# Side-chain edits in a nanobody against a bacterial DUF4258 domain-containing protein

The starting design is a 120-residue nanobody modeled against a bacterial DUF4258 domain-containing protein.

Target: MVVRFHPHAREKMAERGATEDEVSASVKQGERFPARFGRSGFRRNFPFDREWRGKHYKSKQVETYAVREGDEWLVITVITRYF

Starting design: QVQLVESGGGLVQPGGSLRLSCAASGFTLSKYFTSWVRQAPGEGFEWVSSIIENSIFYDGDSAKGRFTTSRDDAKNTLYLQMSNLQPEDTGVYYCATEDLDYFGEGGVSWGQGTQVTVSS

The predicted pose of the binder on its target:
Amino acid sequence: MVVRFHPHAREKMAERGATEDEVSASVKQGERFPARFGRSGFRRNFPFDREWRGKHYKSKQVETYAVREGDEWLVITVITRYF
Amino acid sequence: QVQLVESGGGLVQPGGSLRLSCAASGFTLSKYFTSWVRQAPGEGFEWVSSIIENSIFYDGDSAKGRFTTSRDDAKNTLYLQMSNLQPEDTGVYYCATEDLDYFGEGGVSWGQGTQVTVSS
């Protein structure tokens, strides 16, 4: 399974601290749910246990929105939550 | 301040063609995820296509390759070219734009819709 990244997604990944490995893992191994306008959502929690923007968090959730293109997923955007 | 206005609908015979337009104001279309969605009488909404920047996505089962989505950046306008129209394509066609950072009613703007009727 191939996971590709739209330029919009790469911009949000950099802005929100999501790595390619985390986003790919959310698509391959995360909880899948339907999203609007032909997208699928994928959600996975990761141990983090470090600082993000000056505050310590134990966990990071990566929530990925992608469109299916054949056997590939094109990631359109990502959301991160730190807790 | 964000507005989407659909046009180009009408009555067409089976096998005919129409081009729908979605004129946007108050924002730059190419920077937002914008979709064509349709609703047949008594049915729910059916996603047709979406576009963001230079990427276009279609529902593989909807329209079955008969529809083409495009955008004219100079006119800030999205198009849906429909061909070989059939009675099951009858419905109201909407464009909807979405801020991908928000998922809820506040993150989506809809046009008023344009009616497409395919009938002999």

Numbering is sequential along each chain, without an antibody scheme, and residues are the binder's unless marked as the target's. All structures and effects on binding are computed, and none has been tested experimentally.

Target Phe37 projects from a loop into a pocket formed by Ser35, Val37, Trp47, Ala96, Val108 and Trp110. CDR2 lies against target His6, His8 and a hydrophobic strand surface, while acidic CDR3 residues pair with target Lys12, Arg16, Arg36 and Arg39. This design is the initial running best, which each variant modifies and is compared with.

## 1. Asp101Asn + Glu105Asp

In CDR3, Asp101 forms salt bridges with target Lys12 and Arg16, while Glu105 has no stable contact. The variant is predicted to bind much worse. No reliable pose emerges, perhaps because neutral asparagine cannot balance those basic residues.

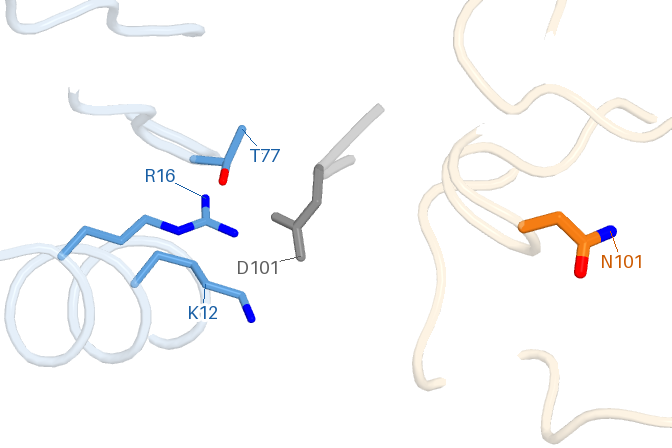
Asp101Asn overlaid on the earlier pose near target Lys12 and Arg16, with the old side chain gray, the new orange and target residues blue. Here and below, any dashes link polar atoms that lie close in one sampled model; the text goes by what most predictions agree on, which may be fewer bonds.

## 2. Ser50Asp + Ala96Gln

Ser50 in CDR2 grazes target Phe37, and Ala96 in CDR3 packs against it. Predicted recognition is far poorer than in the running best. The binding geometry is unresolved; added charge and bulk plausibly disturb the pocket around the ring.

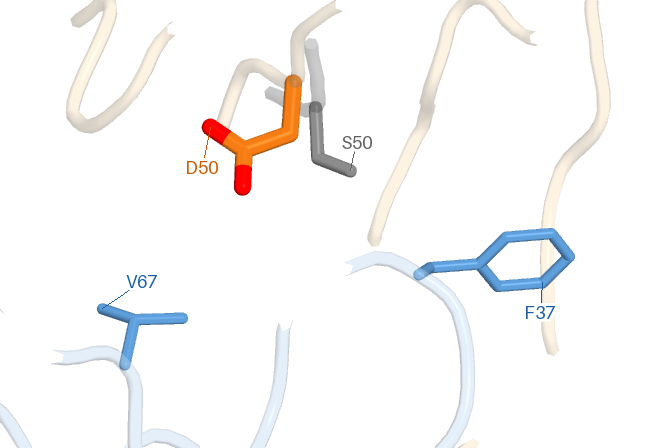
Ser50Asp overlaid on the earlier pose near target Phe37 and Val67.

## 3. Phe57Trp + Phe103Gly

Phe57 in CDR2 covers target Val67, Leu74 and Ile76, and Phe103 in CDR3 meets target Ile79. Affinity is expected to decrease sharply. The model finds no dependable arrangement. Tryptophan may fit the patch poorly, and glycine offers no side chain for packing.

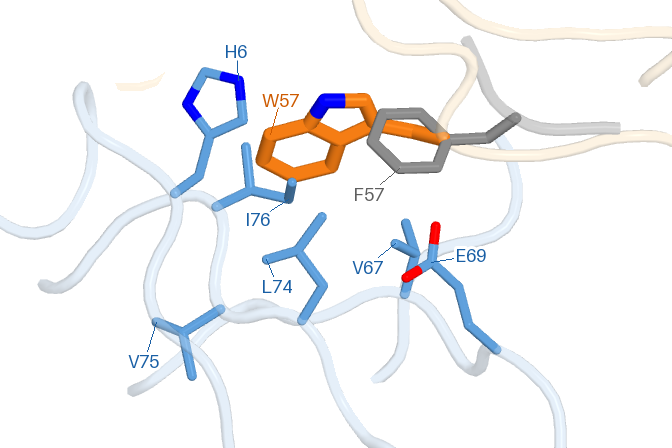
Phe57Trp overlaid on the earlier pose near target Val67, Leu74 and Ile76.

## 4. Glu53Asp + Ala96Ser

Glu53 in CDR2 rests against target His6, and Ala96 against target Phe37. Expected affinity after these edits is reduced. Placement is uncertain, but both replacements offer less nonpolar character to a target ring, which may explain the loss.

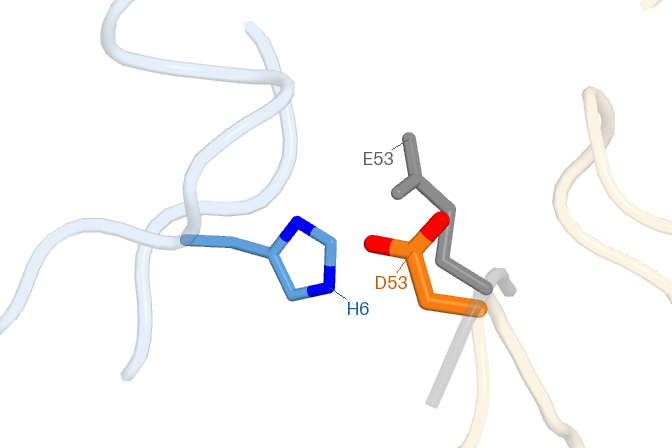
Glu53Asp overlaid on the earlier pose beside target His6.

## 5. Ile52Leu + Ile56Leu

In CDR2, Ile52 contacts target His6 and His8, while Ile56 has no steady partner. The variant is predicted to bind better and becomes the running best. Leu52 touches the same histidines, Leu56 remains free, and Glu98 stops packing against target Phe37. These contacts do not explain the gain.

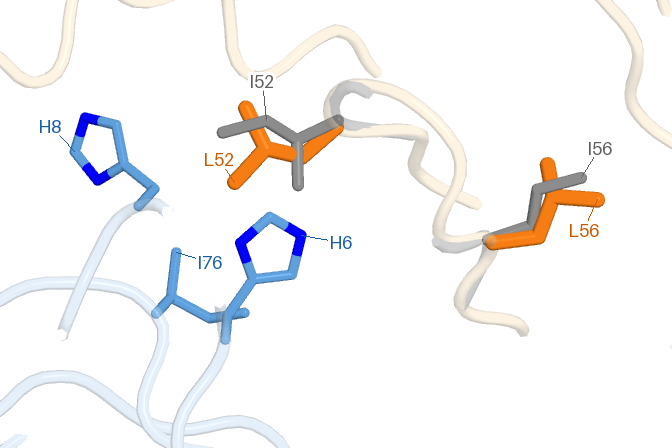
Ile52Leu + Ile56Leu near target His6, His8 and Ile76.

## 6. Phe103Tyr + Val108Glu

Phe103 now touches target Tyr65 and Ile79, and Val108 in CDR3 touches target Arg36 and Phe37. Modeled recognition is much poorer than in the running best. Tyr103 keeps only target Ile79. Glu108 forms a salt bridge with target Arg36 but leaves target Phe37, which Glu98 touches again. The new ion pair apparently cannot repay the lost hydrophobic packing.

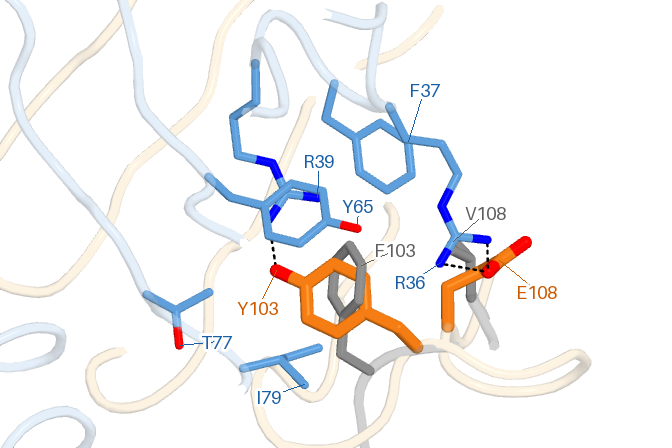
Phe103Tyr + Val108Glu near target Arg36, Phe37, Tyr65 and Ile79.

## 7. Phe33Trp + Phe57Val

Phe33 in CDR1 contacts target Phe37, Arg39 and Ile76, while Phe57 covers the hydrophobic patch. Affinity is predicted to decrease. The pose shifts, and Trp33 trades target Phe37 for target His8 and Thr77. Val57 leaves the patch and makes a backbone hydrogen bond to target His6, which loses its bond to Ser55. Reduced cover of the patch and target Phe37 may outweigh the new contacts.

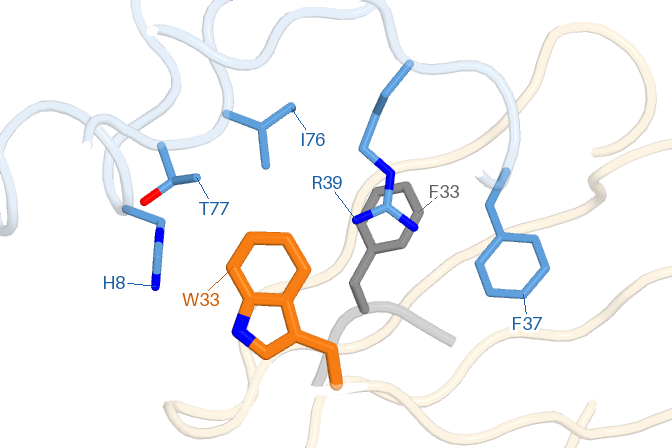
Phe33Trp near target His8, Phe37, Arg39, Ile76 and Thr77.

## 8. Leu52Ser + Leu100Ser

Leu52 lies against target His6 and His8, and Leu100 in CDR3 against target His8 and Thr77. Predicted affinity is greatly reduced. No convincing complex forms, possibly because small polar serines leave these surfaces uncovered.

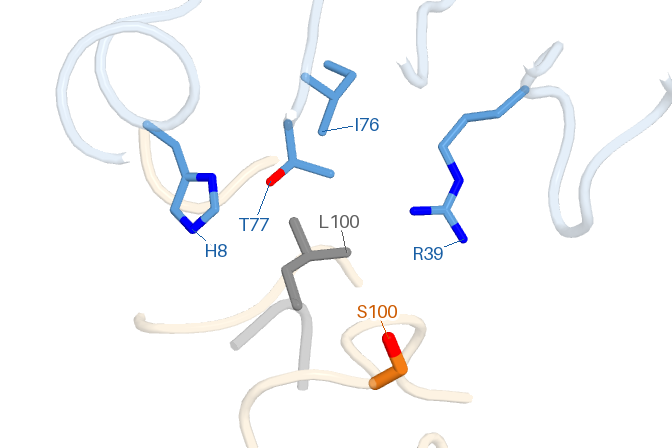
Leu100Ser overlaid on the earlier pose near target His8 and Thr77.

## 9. Leu52Phe + Phe57Thr

Leu52 touches both target histidines, and Phe57 spans target Val67, Leu74 and Ile76. The variant is expected to bind far worse. Phe52 exchanges target His8 for target Ile76, Thr57 finds no stable partner, and Ser55 loses its hydrogen bond. Tyr58 reaches target Val67 but seemingly cannot replace the missing ring.

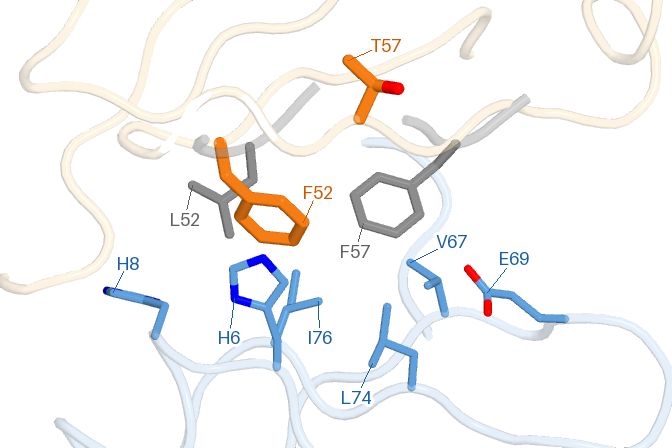
Leu52Phe + Phe57Thr near target His6, His8, Val67, Leu74 and Ile76.

## 10. Leu52Phe + Glu98Gly

Leu52 contacts the target histidines, while Glu98 in CDR3 forms salt bridges with target Arg36 and Arg39. Computed recognition falls far below that of the running best. The pose is undetermined. Removing the arginines' counter-charge is a plausible cause, though Phe52 may contribute.

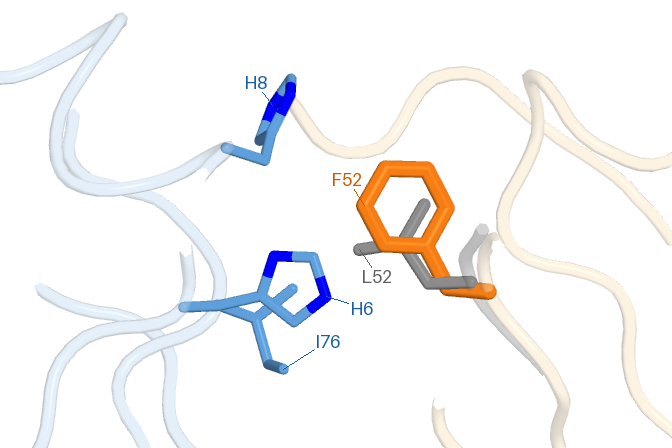
Leu52Phe near target His6, His8 and Ile76.

## 11. Phe33Tyr + Glu53Met

Phe33 sits against target Phe37, Arg39 and Ile76, and Glu53 against target His6. Affinity is expected to increase, and both edits are carried forward. Tyr33 preserves the packing and adds a hydrogen bond to the backbone of target Phe37, while Met53 stays on target His6. The extra bond, a less polar neighbor for the histidine, or both could account for the gain.

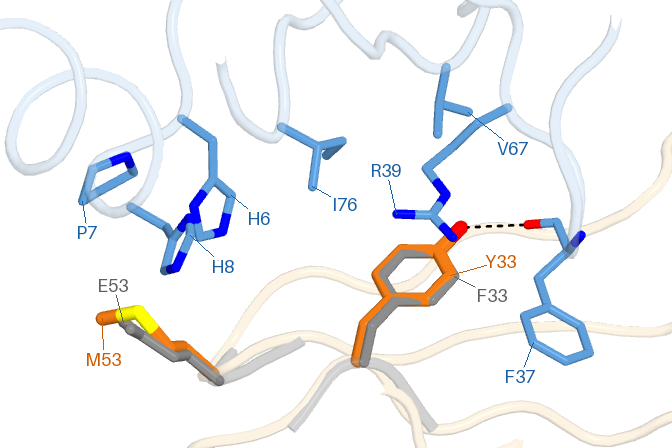
Phe33Tyr + Glu53Met near target His6, Phe37, Arg39 and Ile76.

## 12. Asn54Asp + Glu105Asp

Neither Asn54 in CDR2 nor Glu105 has a persistent target contact. Predicted affinity is essentially unchanged, and the running best stands. Both aspartates also stay clear of the target. This tolerance suggests that Asp101Asn was the costly edit in variant 1.

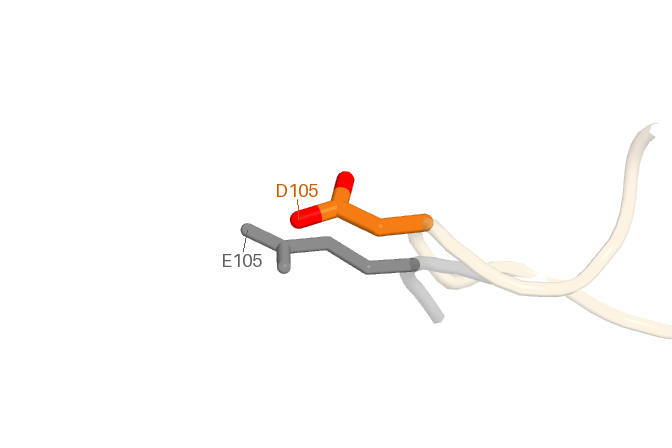
Glu105Asp, with no target residue close enough to be drawn.

## 13. Ser50Gly + Asp101Ser

Ser50 lightly brushes target Phe37, and Asp101 pairs with target Lys12 and Arg16. The variant is predicted to bind much worse. It cannot be placed reliably. As in variant 1, a lost charge at position 101 may be responsible, although glycine could also loosen CDR2.

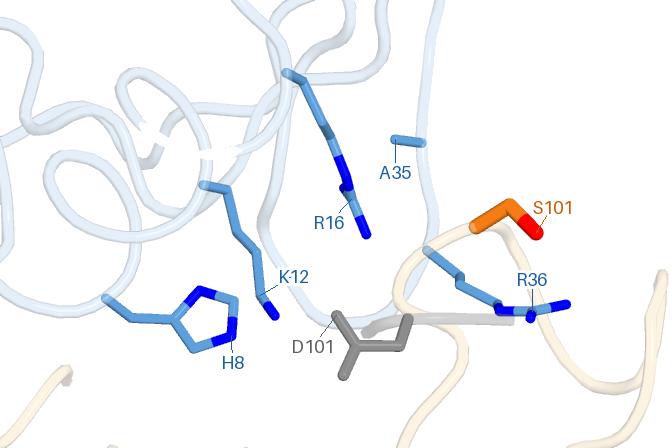
Asp101Ser overlaid on the earlier pose near target Lys12 and Arg16.

## 14. Leu52Phe + Glu98Thr

Leu52 packs against both target histidines and makes a backbone hydrogen bond to target His6. Glu98 bridges target Arg36 and Arg39 and touches target Phe37. Predicted recognition is poorer than in the running best. Phe52 keeps the packing without the bond, Thr98 only skims target Arg39, and Leu100 leaves target His8. The missing salt bridges likely matter, but Phe52 again confounds the comparison.

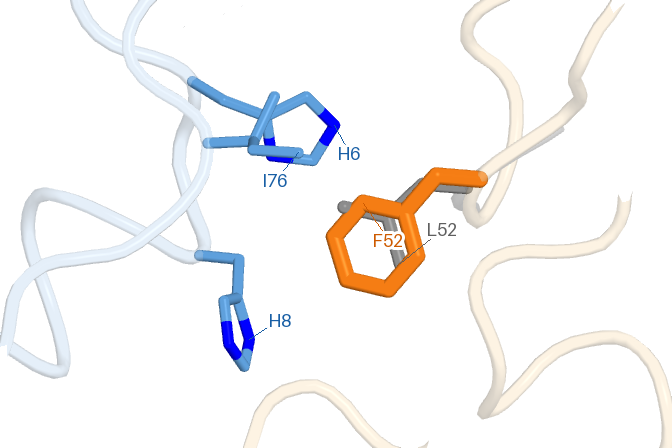
Leu52Phe beside target His6, His8 and Ile76.

## 15. Tyr33Glu + Leu100Thr

Tyr33 hydrogen-bonds to the backbone of target Phe37 and packs against target Phe37, Arg39 and Ile76; Leu100 touches target His8. Affinity is predicted to drop steeply. No trustworthy pose results. Glutamate could in principle pair with target Arg39, but both edits sacrifice nonpolar surface, which seems to count for more.

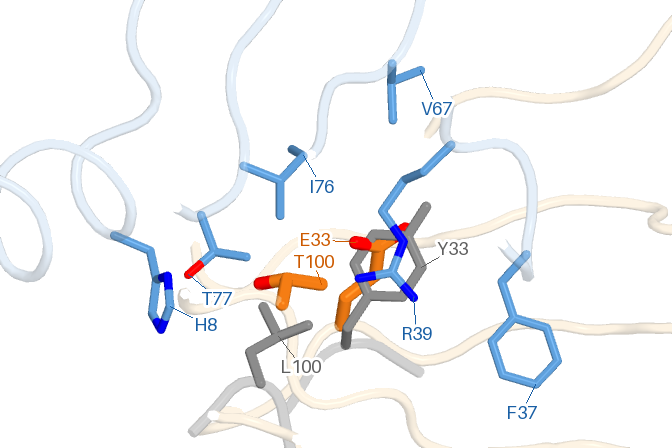
Tyr33Glu + Leu100Thr overlaid on the earlier pose near target His8, Phe37, Arg39 and Ile76.

## 16. Leu52Val + Leu100Trp

Leu52 contacts target His6 and His8, with a backbone bond to the former, and Leu100 contacts target His8. Expected affinity is improved, making this the running best. Val52 retains the packing without the bond, while Trp100 reaches target Arg36, Tyr65 and Ile79. Met53 extends to target Pro7 and His8, and Asp99 takes over target Lys12 from Asp101. The broad indole plausibly adds useful packing, though neither edit is tested alone.

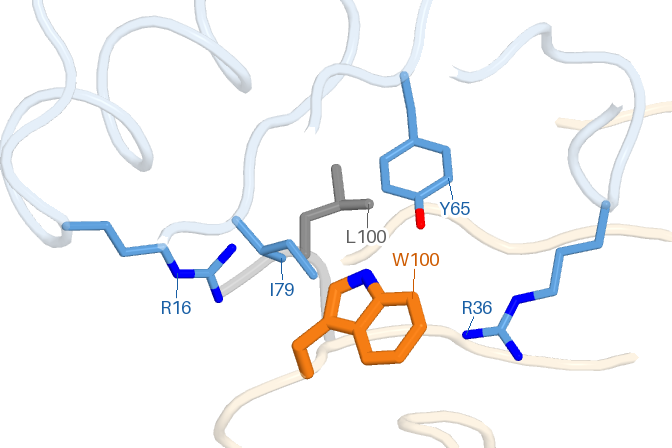
Leu100Trp near target Arg36, Tyr65 and Ile79, with the old binder overlaid on the new pose.

## 17. Phe57Met + Val108Phe

Phe57 covers target Val67, Leu74 and Ile76, and Val108 adjoins target Arg36 and Phe37. The variant is expected to bind far worse. Its orientation is unresolved. Methionine lacks the flat ring that seems to suit the patch, and Phe108 may crowd the pocket.

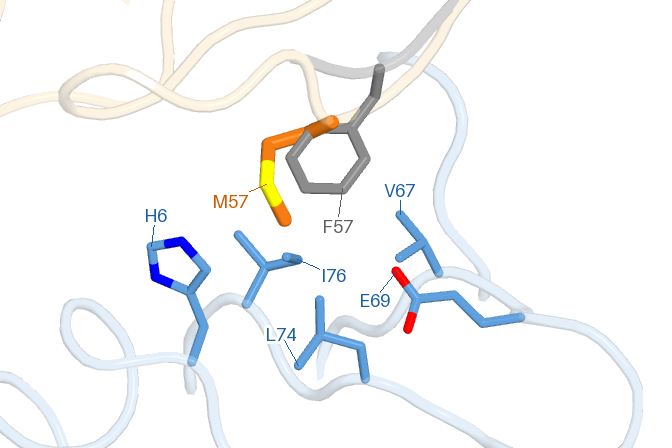
Phe57Met overlaid on the earlier pose near target Val67, Leu74 and Ile76.

## What the target favors

Variant 16 is the best overall, with a confidently modeled interface and much better predicted binding than the start. It carries Phe33Tyr + Ile52Val + Glu53Met + Ile56Leu + Leu100Trp.

Final design: QVQLVESGGGLVQPGGSLRLSCAASGFTLSKYYTSWVRQAPGEGFEWVSSIVMNSLFYDGDSAKGRFTTSRDDAKNTLYLQMSNLQPEDTGVYYCATEDWDYFGEGGVSWGQGTQVTVSS

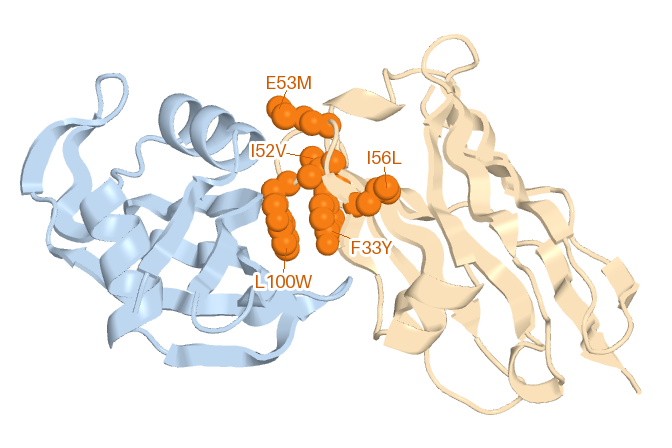
The final complex, with the target pale blue, the binder pale orange and side chains that differ from the start as orange spheres.

Because edits come in pairs, single-position preferences are inferences. The predictions favor a snug, largely nonpolar pocket for target Phe37, with small residues at 50 and 96, valine at 108, the framework tryptophans 47 and 110, and tyrosine at 33 to combine packing with a hydrogen bond. They favor phenylalanine at 57 over target Val67, Leu74 and Ile76, aliphatic residues at 52 and methionine at 53 against the target histidines, and tryptophan at 100 toward target Tyr65 and Ile79. Acidic side chains suit the basic sites, with Glu98 facing target Arg36 and Arg39, and Asp99 and Asp101 facing the target's Lys12 and Arg16 patch.

The predictions argue against neutralizing 98 or 101, putting charge or bulk into the pocket at 50, 96 or 108, replacing Phe57, or using small polar residues at 52 or 100. Positions 54 and 105, which make no steady contact, appear to tolerate conservative changes.